Q: An arginine juts from a helix of the target, a MerR-family transcriptional regulator from unclassified Bacteroidota, with aromatic residues close by. The target sequence is: MDKMYYKISEVSQMLGETYATLRFWESEFADRLRIHKIKGTRYYKDEDIETIKNIQYLLRKAGCTIEGAKAKLANDTHRVAARRDVSERLRAVRDELLAIRREINTTSFTDDVIID

The starting antibody Fv, numbered sequentially along each chain, is: VH: EVQLVESGAEVKKPGASVKVSCKASGYTFTEYPMHWVRQAPGQRLEWMGWILVDNGMSKYSQKFQDRVTITRDTSASTAYMELSSLRSEDTAIYYCARFDEVESSSDDYDYVAYLDYWGQGTLVTVSS VL: QSALTQPASVSGSPGQSITISCTGTSSDVGDHTVVSWFQQHPGKAPKLMLYDVSVRASGVSSRFSGSKSGNTASLTISGLQAEDEADYYCSSLTSSLKVVFGGGTKLTVL

The two are predicted to dock like this:
Amino acid sequence: MDKMYYKISEVSQMLGETYATLRFWESEFADRLRIHKIKGTRYYKDEDIETIKNIQYLLRKAGCTIEGAKAKLANDTHRVAARRDVSERLRAVRDELLAIRREINTTSFTDDVIID
Amino acid sequence: EVQLVESGAEVKKPGASVKVSCKASGYTFTEYPMHWVRQAPGQRLEWMGWILVDNGMSKYSQKFQDRVTITRDTSASTAYMELSSLRSEDTAIYYCARFDEVESSSDDYDYVAYLDYWGQGTLVTVSS
Amino acid sequence: QSALTQPASVSGSPGQSITISCTGTSSDVGDHTVVSWFQQHPGKAPKLMLYDVSVRASGVSSRFSGSKSGNTASLTISGLQAEDEADYYCSSLTSSLKVVFGGGTKLTVL
């Protein structure tokens, strides 16, 4: 709510990407990522994180090349974000179904365990 | 213990290609980028490029950009450097080196990065 | 692209302290003030000695220390020993995500 900026370590943790990957994407997608930088320290806004999530989706889930991802972001950012959101929701449903199957087949967890 | 073991020495003719391998062990291969650095006889260390092992994306030195391809095989924990259109001045020892990075506590930068472990080197000789 | 300048050679007697400099241009070094130092004996791969200007790599003697002032990083070896005779390289990561090496310094122990 009150957090205006994130450090590279926080973005790395949120997205499961290394610092090297985040810097590589910043360089390749410079037209869309203008990370605020003071004395070599990066400060990411929510808008930046959403852009990075779209890049991550296109490169890791949708299987685009760098050039293909640039083209998709240039032509229809809303469509990319919508496809990413659908993919995330389907993954969440899959994970819930797998957890239910484990509960039926094993005695692994209590109801108060937070997974993930 | 972290180890990087490179393929054996190679002798090539001008115009040929060479592909050097670097097999990693003792750590999670996909968590660390891999760099390639060469050293001609009596010369300085010369950076060639790097690969993000997790996703296969790479960046090359401008000098080598037209001739170098850096790849990896995650199932074999092995990185590769291929140099094409070889010339006699490409005679050198070729090193792979692991890239590590940590968050910095300094106000001047947000991370520190360095090449912490090196392969033993692969001599590539280019002669007619 | 950042360029790192080192002296071609330095020498010292056993037990003395010596310093090797590494100077970058102000425009690139200002964003990448972190310098690493490597030791290379003849016929061997480089070995990381220091990173983050002054942090010693695992197993590196406290005789090796590092500092930075302005655009110049320095490696200091105190209590010089014969086995310290080697080539020494500094390096940094440039703002364009490329690694730059210094030209190397040959240390001779007399």
């Amino acid at each position: 709510m009150d957090k205006m900026y994130y450090k590279i370590s926080e973005v790395s943790q949120m997205l499961g990407e290394t610092y090297a990957t985040l810097r590589f994407w910043e360089s390749e997608f410079a037209d869309r990522l203008r990370i605020h930088k003071i004395k070599g320290t990066r400060y990411y806004k929510d808008e930046d994180i959403e852009t990075i999530k779209n890049i991550q989706y296109l490169l890791r889930k949708a299987g685009c090349t760098i050039e293909g991802a640039k083209a998709k972001l240039a032509n229809d950012t809303h469509r990319v974000a919508a496809r990413r959101d659908v993919s995330e929701r389907l993954r969440a449903v899959r994970d819930e179904l797998l957890a239910i199957r484990r509960e039926i087949n094993t005695t692994s967890f209590t109801d108060d365990v937070i997974i993930d | 213990e972290v180890q990087l073991v490179e393929s054996g020495a190679e002798v090539k003719k001008p115009g040929a290609s060479v592909k050097v391998s670097c097999k990693a062990s003792g750590y999670t291969f996909t968590e660390y980028p891999m760099h390639w650095v060469r050293q001609a006889p009596g010369q300085r260390l010369e950076w060639m490029g790097w690969i993000l092992v997790d996703n296969g994306m790479s960046k090359y030195s401008q000098k080598f950009q037209d001739r170098v391809t850096i790849t990896r095989d995650t199932s074999a924990s092995t990185a590769y450097m291929e140099l094409s259109s070889l010339r006699s001045e490409d005679t050198a020892i070729y090193y792979c080196a692991r890239f590590d990075e940590v968050e910095s506590s300094s106000d001047d930068y947000d991370y520190v990065a360095y090449l912490d472990y090196w392969g033993q080197g692969t001599l590539v000789t280019v002669s007619s | 692209q950042s360029a790192l300048t080192q002296p071609a050679s330095v020498s010292g007697s056993p037990g003395q302290s010596i310093t090797i400099s590494c100077t970058g241009t102000s425009s690139d070094v200002g964003d990448h003030t972190v310098v690493s130092w490597f030791q290379q004996h003849p016929g061997k791969a480089p070995k990381l000695m220091l990173y983050d200007v002054s942090v010693r790599a695992s197993g590196v003697s406290s005789r090796f220390s590092g500092s930075k002032s302005g655009n110049t990083a320095s490696l200091t070896i105190s209590g010089l020993q014969a086995e310290d005779e080697a080539d020494y390289y500094c390096s940094s990561l440039t703002s364009s995500l490329k690694v730059v090496f210094g030209g190397g310094t040959k240390l001779t122990v007399l």

How are its mutants judged?

A: Each is compared with the reference, the best design so far. Structures and outcomes alike are computed, with nothing measured in a lab.

Q: Is heavy-chain Asn55Glu + Asp107Glu a downgrade?

A: Yes, a predicted downgrade. Heavy-chain Asn55 grazes target Thr21 and Arg60, and heavy-chain Asp107 grazes target Lys39 and Thr41. The mutant has no reliable pose, so contacts cannot explain the loss.

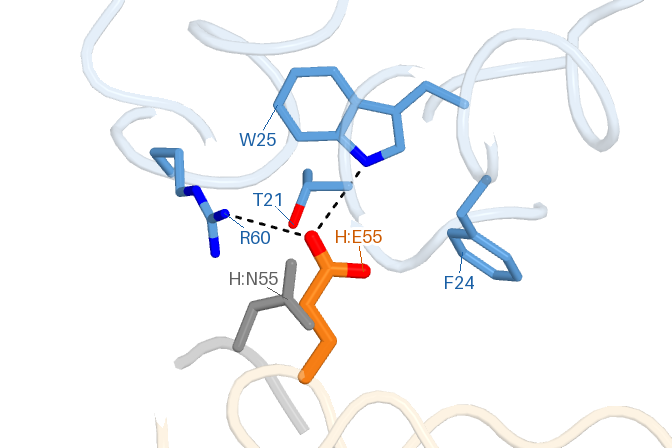
Heavy-chain Asn55Glu near target Thr21, Phe24, Trp25 and Arg60, with the old side chain gray, the new one orange and target residues blue. Here and below, any dashes link polar atoms that lie close in one sampled model; a bond that most other predictions lack is treated as absent in the text.

Q: Does heavy-chain Tyr109Arg + light-chain His32Tyr gain or lose affinity?

A: It gains predicted affinity and becomes the reference. Heavy-chain Tyr109 only brushes target Lys39, Gly40 and Thr41, whereas the arginine makes a backbone hydrogen bond to Thr41. Light-chain position 32 has no steady contact either way. Neither swap can be credited alone.

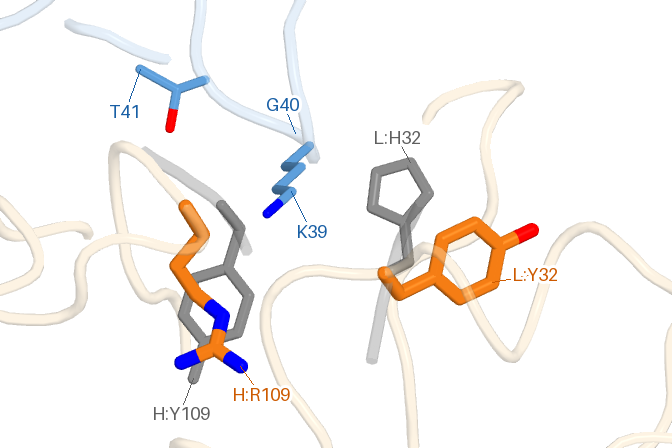
Heavy-chain Tyr109Arg + light-chain His32Tyr beside target Lys39, Gly40 and Thr41.

Q: Would dropping heavy-chain Arg109Tyr + light-chain Gly30Asp mean missing a better binder?

A: No, it is predicted to bind about the same, so the reference stays. The backbone bond to target Thr41 survives. Light-chain Asp30 adds a salt bridge to target Lys37, and heavy-chain Trp50 meets target Phe24, without net benefit.

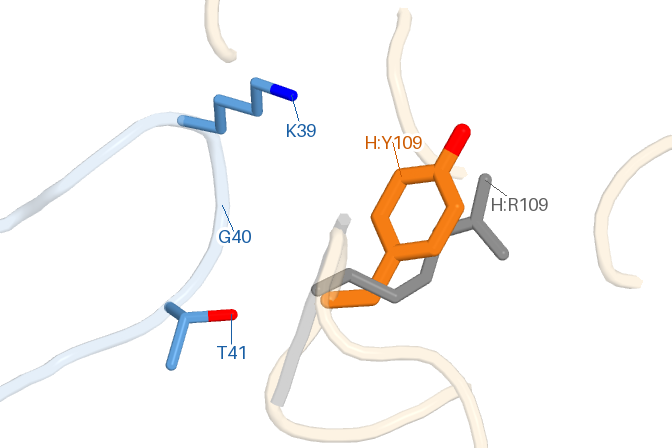
Heavy-chain Arg109Tyr beside target Lys39, Gly40 and Thr41.

Q: Does light-chain Leu93Arg reduce the hold on the target?

A: Yes, the predicted hold is greatly reduced. This CDR-L3 leucine lightly touches target Arg23. No trustworthy pose emerges for the mutant, but repulsion between the two arginines is a plausible cause.

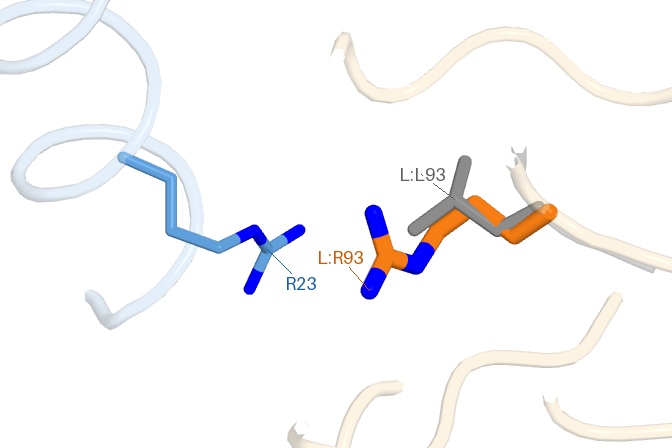
Light-chain Leu93Arg near target Arg23, with the mutant laid onto the earlier design's pose.

Q: Should heavy-chain Glu101Asp + light-chain Thr33Ile count as a downgrade?

A: Yes, a computed downgrade. In CDR-H3, the shorter aspartate keeps target Tyr19 and the Arg23 salt bridge, but loses its packing and hydrogen bond with Ala20. Heavy-chain Tyr111 also loses its hydrogen bond to target Arg23. Light-chain position 33 makes no steady contact before or after.

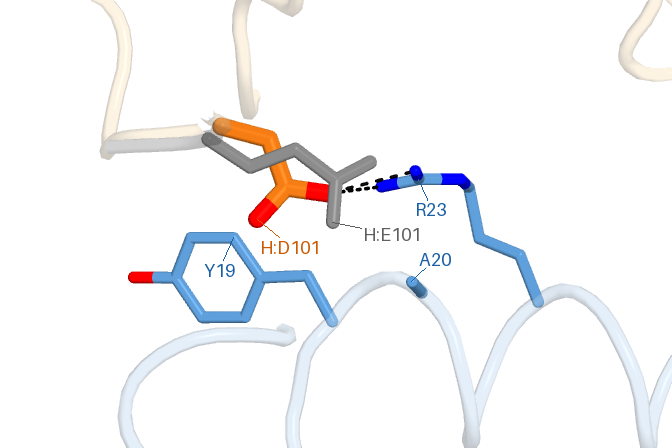
Heavy-chain Glu101Asp beside target Tyr19, Ala20 and Arg23.

Q: Tell me whether heavy-chain Asn55Leu + Glu101Asp gains or loses affinity.

A: It gains modelled affinity, and both swaps enter the reference. In CDR-H2, the leucine rests against target Trp25 and Arg60, where asparagine made only glancing contacts. The aspartate this time keeps the hydrogen bond to target Ala20's backbone. Heavy-chain Pro33 picks up target Ala20 as heavy-chain Trp50 shifts to target Phe24. The new hydrophobic packing probably helps, though the leucine is not isolated.

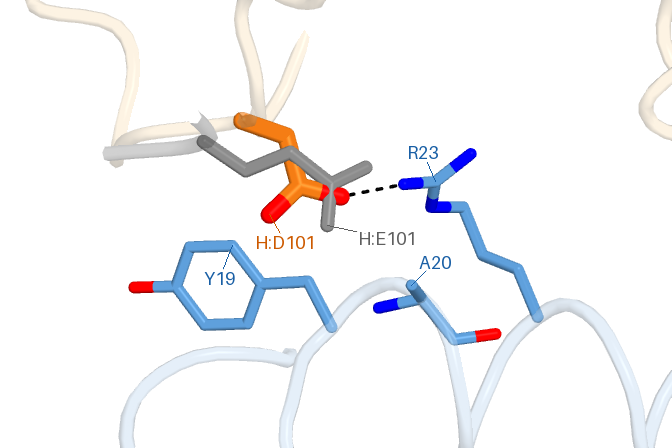
Heavy-chain Glu101Asp against target Tyr19, Ala20 and Arg23.

Q: If I discard heavy-chain Leu55Asp + Asp108Glu, do I miss a better binder?

A: No, predicted binding declines sharply, with no dependable pose. Heavy-chain Asp108 only skims target residues 39 to 41. Both mutants with an acid at heavy-chain 55 lose, suggesting that the spot beside target Trp25 disfavors negative charge despite Arg60, although each carries a second swap.

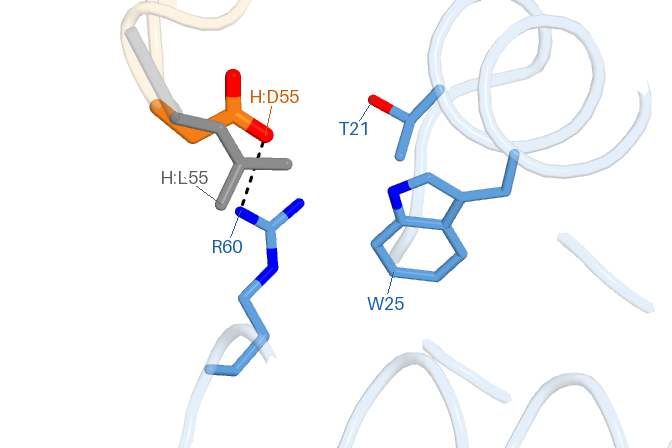
Heavy-chain Leu55Asp near target Thr21, Trp25 and Arg60.

Q: Does heavy-chain Asp110Val + light-chain Tyr32Lys loosen the hold?

A: Yes, the predicted hold is far weaker. Heavy-chain Asp110 packs against target Ile8 and Thr41, hydrogen-bonds to the Gly40 and Arg42 backbones, and forms a salt bridge with Arg42. Valine merely grazes Thr41, which likely explains much of the loss. Light-chain Tyr32 now lies against target Lys39 and Gly40, as does its replacement. Heavy-chain Met57 also loses target Leu59.

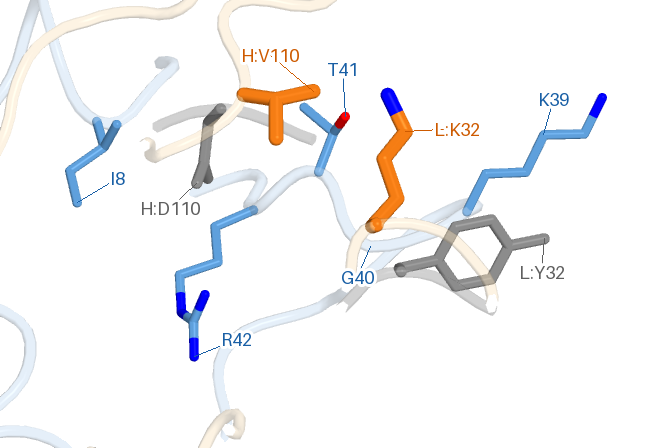
Heavy-chain Asp110Val + light-chain Tyr32Lys among target Ile8, Lys39, Gly40, Thr41 and Arg42.

Q: Is heavy-chain Leu55Phe + light-chain Leu97Gly a step down?

A: Yes, a predicted step down. Phenylalanine still meets target Trp25 and Arg60, but glycine has no side chain to cover target Arg23 and Phe24 as light-chain Leu97 does. Heavy-chain Met57 again loses target Leu59. Either swap could be responsible.

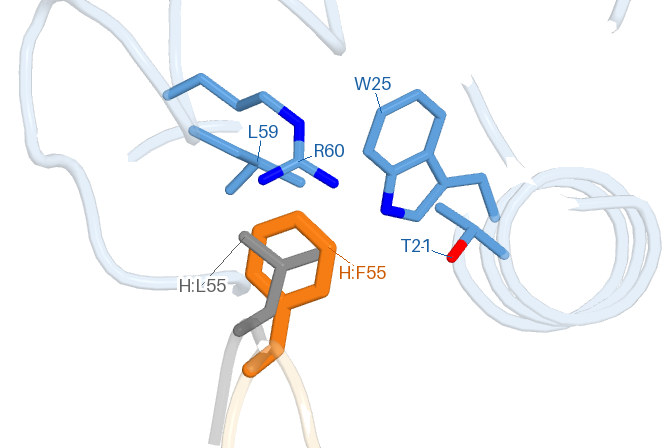
Heavy-chain Leu55Phe beside target Thr21, Trp25, Leu59 and Arg60.

Q: Does heavy-chain Leu55Ile gain or lose affinity?

A: It loses predicted affinity. Isoleucine touches target Phe24 instead of Trp25 and Arg60, and heavy-chain Met57 lets go of target Leu59. Isoleucine branches closer to the backbone, so shape appears to matter here beyond hydrophobicity.

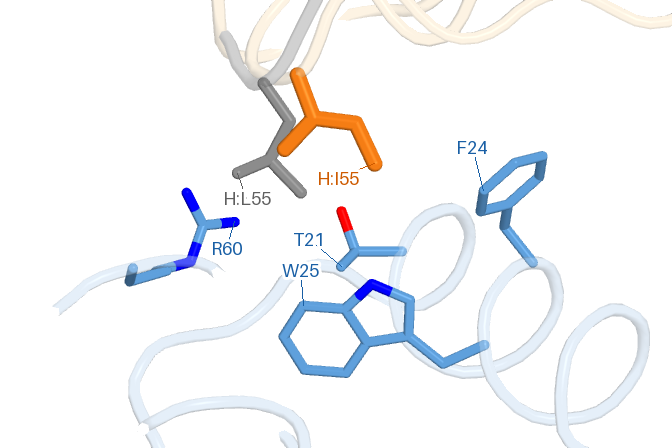
Heavy-chain Leu55Ile near target Thr21, Phe24, Trp25 and Arg60.

Q: Would skipping heavy-chain Phe99Glu + light-chain Val99Trp cost me a better binder?

A: Yes, it is predicted to bind better and becomes the reference. The phenylalanine just brushes target Ala20 and Arg23, while glutamate forms a salt bridge with Arg23. The tryptophan grazes that arginine, where valine makes no steady contact. Heavy-chain Trp50 adds packing on target Ala20 and Arg23, and target Ser27 trades a hydrogen bond from heavy-chain Lys59 for contact with light-chain Leu97. Enclosing Arg23 plausibly helps, but the swaps are not separated.

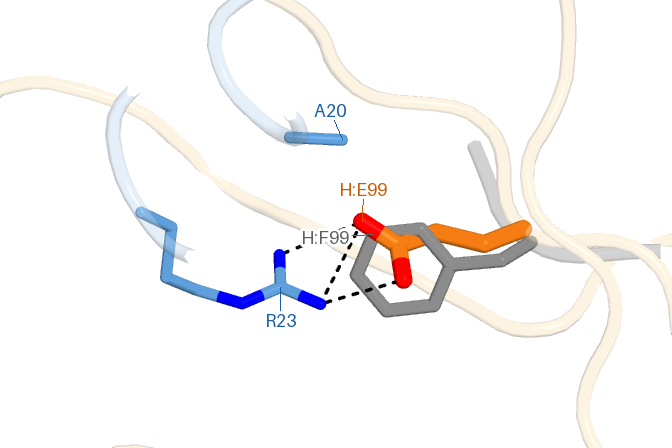
Heavy-chain Phe99Glu beside target Ala20 and Arg23.

Q: Does heavy-chain Leu52Tyr + Asp110Tyr weaken the hold?

A: Yes, the modelled hold is much weaker, and the pose is uncertain. Heavy-chain Leu52 nestles against target Ala20, Thr21 and Phe24, where tyrosine may be too bulky. The other tyrosine removes the charge that pairs with target Arg42.

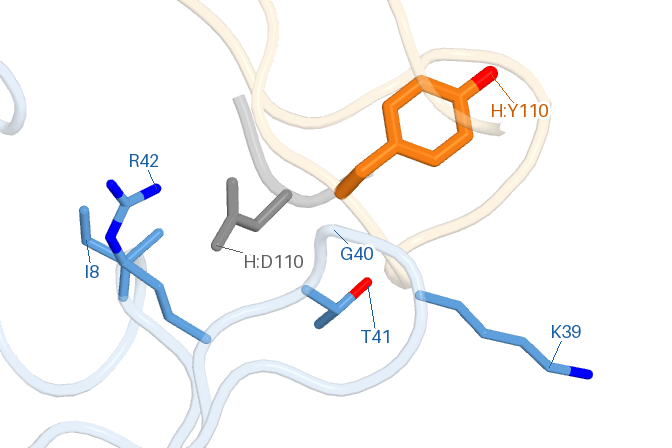
Heavy-chain Asp110Tyr near target Ile8, Lys39, Gly40, Thr41 and Arg42.

Q: Is heavy-chain Arg109Tyr by itself a downgrade?

A: No, a predicted upgrade, and it is carried forward. Here the arginine only lies against target Gly40; tyrosine keeps that contact and restores the backbone bond to Thr41. Heavy-chain Glu103 gains a hydrogen bond to target Tyr19, and heavy-chain Asp108 packs against target Lys39. This swap earlier belongs to a neutral pair, so its value seems to depend on the surrounding residues.

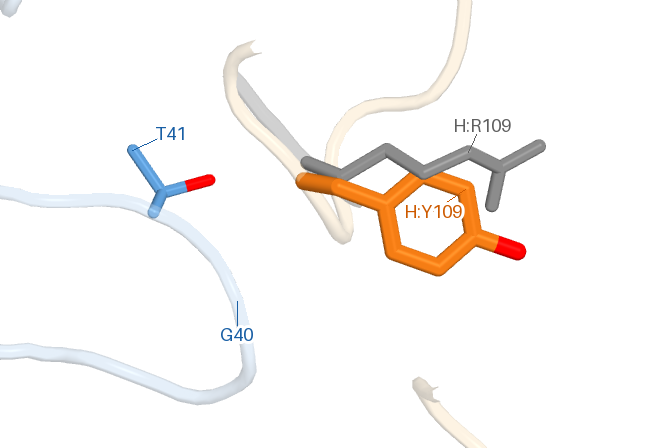
Heavy-chain Arg109Tyr beside target Gly40 and Thr41.

Q: Which way does affinity move with heavy-chain Met57Ala + light-chain Ala57Pro?

A: Predicted affinity falls. Methionine spans target Phe24, Leu59 and Ile66, whereas alanine misses Leu59, probably leaving this hydrophobic patch underfilled. Light-chain position 57 has no steady contact either way. Heavy-chain Tyr109 also loses its backbone bond to target Thr41.

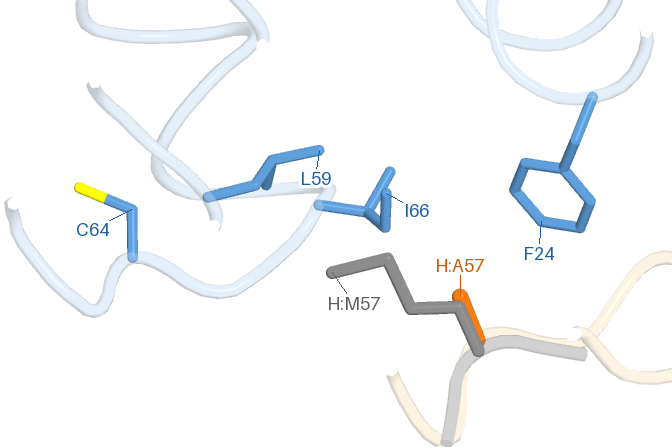
Heavy-chain Met57Ala near target Phe24, Leu59, Cys64 and Ile66.

Q: Would leaving out light-chain Tyr32His mean missing a better binder?

A: No, computed binding is about the same, and tyrosine stays. Histidine keeps target Lys39 but loses Gly40, and heavy-chain Tyr109 loses its bond to target Thr41. Neither contact seems essential here.

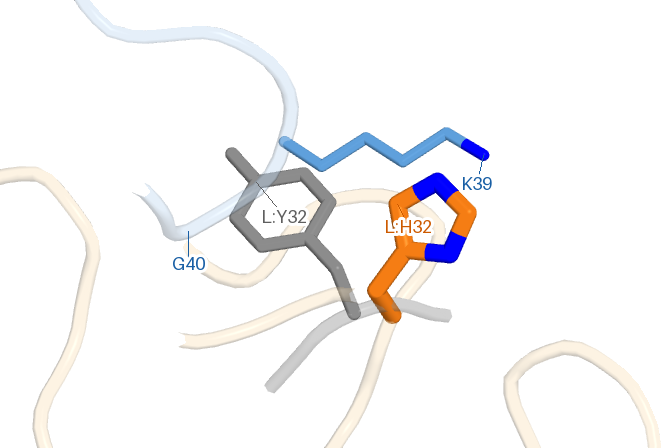
Light-chain Tyr32His beside target Lys39 and Gly40.

Q: Does heavy-chain Asp108Pro + light-chain Leu93Met reduce the hold?

A: Yes, the predicted hold drops steeply. Heavy-chain Asp108 now has a salt bridge to target Lys39 and a backbone bond to Gly40. Proline, lacking both charge and a backbone NH, loses these and touches target Lys7. Methionine keeps the leucine's contact with target Arg23. Heavy-chain Asp101 and Tyr111 regain that arginine, but heavy-chain Glu103 and Tyr109 lose contacts with target Tyr19 and Gly40. A displaced CDR-H3 is the likely cause.

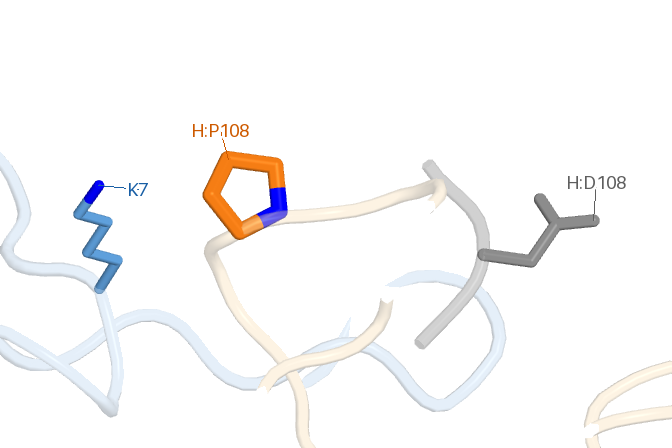
Heavy-chain Asp108Pro near target Lys7, with the old binder laid onto the new pose.

Q: Which design is best overall?

A: The one with heavy-chain Asn55Leu + Phe99Glu + Glu101Asp and light-chain His32Tyr + Val99Trp, with heavy-chain 109 back at tyrosine. It has a confident modelled interface and is predicted to bind far better than the start. Its sequence is: VH: EVQLVESGAEVKKPGASVKVSCKASGYTFTEYPMHWVRQAPGQRLEWMGWILVDLGMSKYSQKFQDRVTITRDTSASTAYMELSSLRSEDTAIYYCAREDDVESSSDDYDYVAYLDYWGQGTLVTVSS VL: QSALTQPASVSGSPGQSITISCTGTSSDVGDYTVVSWFQQHPGKAPKLMLYDVSVRASGVSSRFSGSKSGNTASLTISGLQAEDEADYYCSSLTSSLKWVFGGGTKLTVL

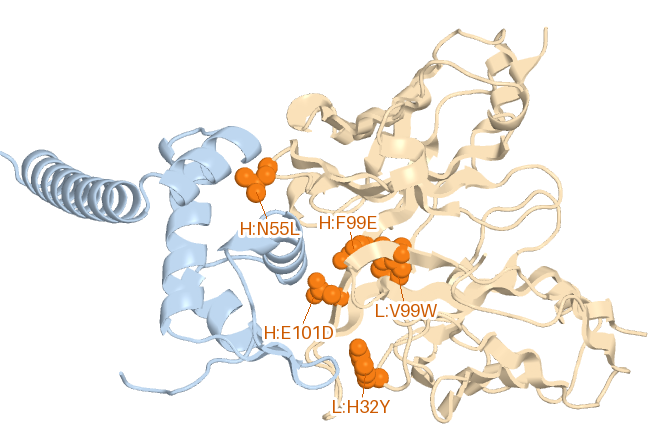
The final complex, with the target pale blue, the binder pale orange and side chains that differ from the start as orange spheres.

Q: What does this target want from a binder?

A: The predictions favor acids facing its basic residues: heavy-chain Glu99 at target Arg23, heavy-chain Asp108 at target Lys39 and heavy-chain Asp110 at target Arg42. Heavy-chain Tyr109 suits the stretch at target Gly40 and Thr41.

They also favor well-fitted hydrophobic side chains on the helices. Heavy-chain Trp50, Leu52, Leu55 and Met57 cover target Ala20, Phe24, Trp25, Leu59 and Ile66, while light-chain Leu93 and Leu97 flank target Arg23.

The clearest things to avoid are arginine at light-chain 93 and isoleucine at heavy-chain 55. Paired swaps also argue, less directly, against acids at heavy-chain 55, extra bulk at heavy-chain 52, shrinking heavy-chain 57 or light-chain 97, and replacing heavy-chain Asp108 or Asp110.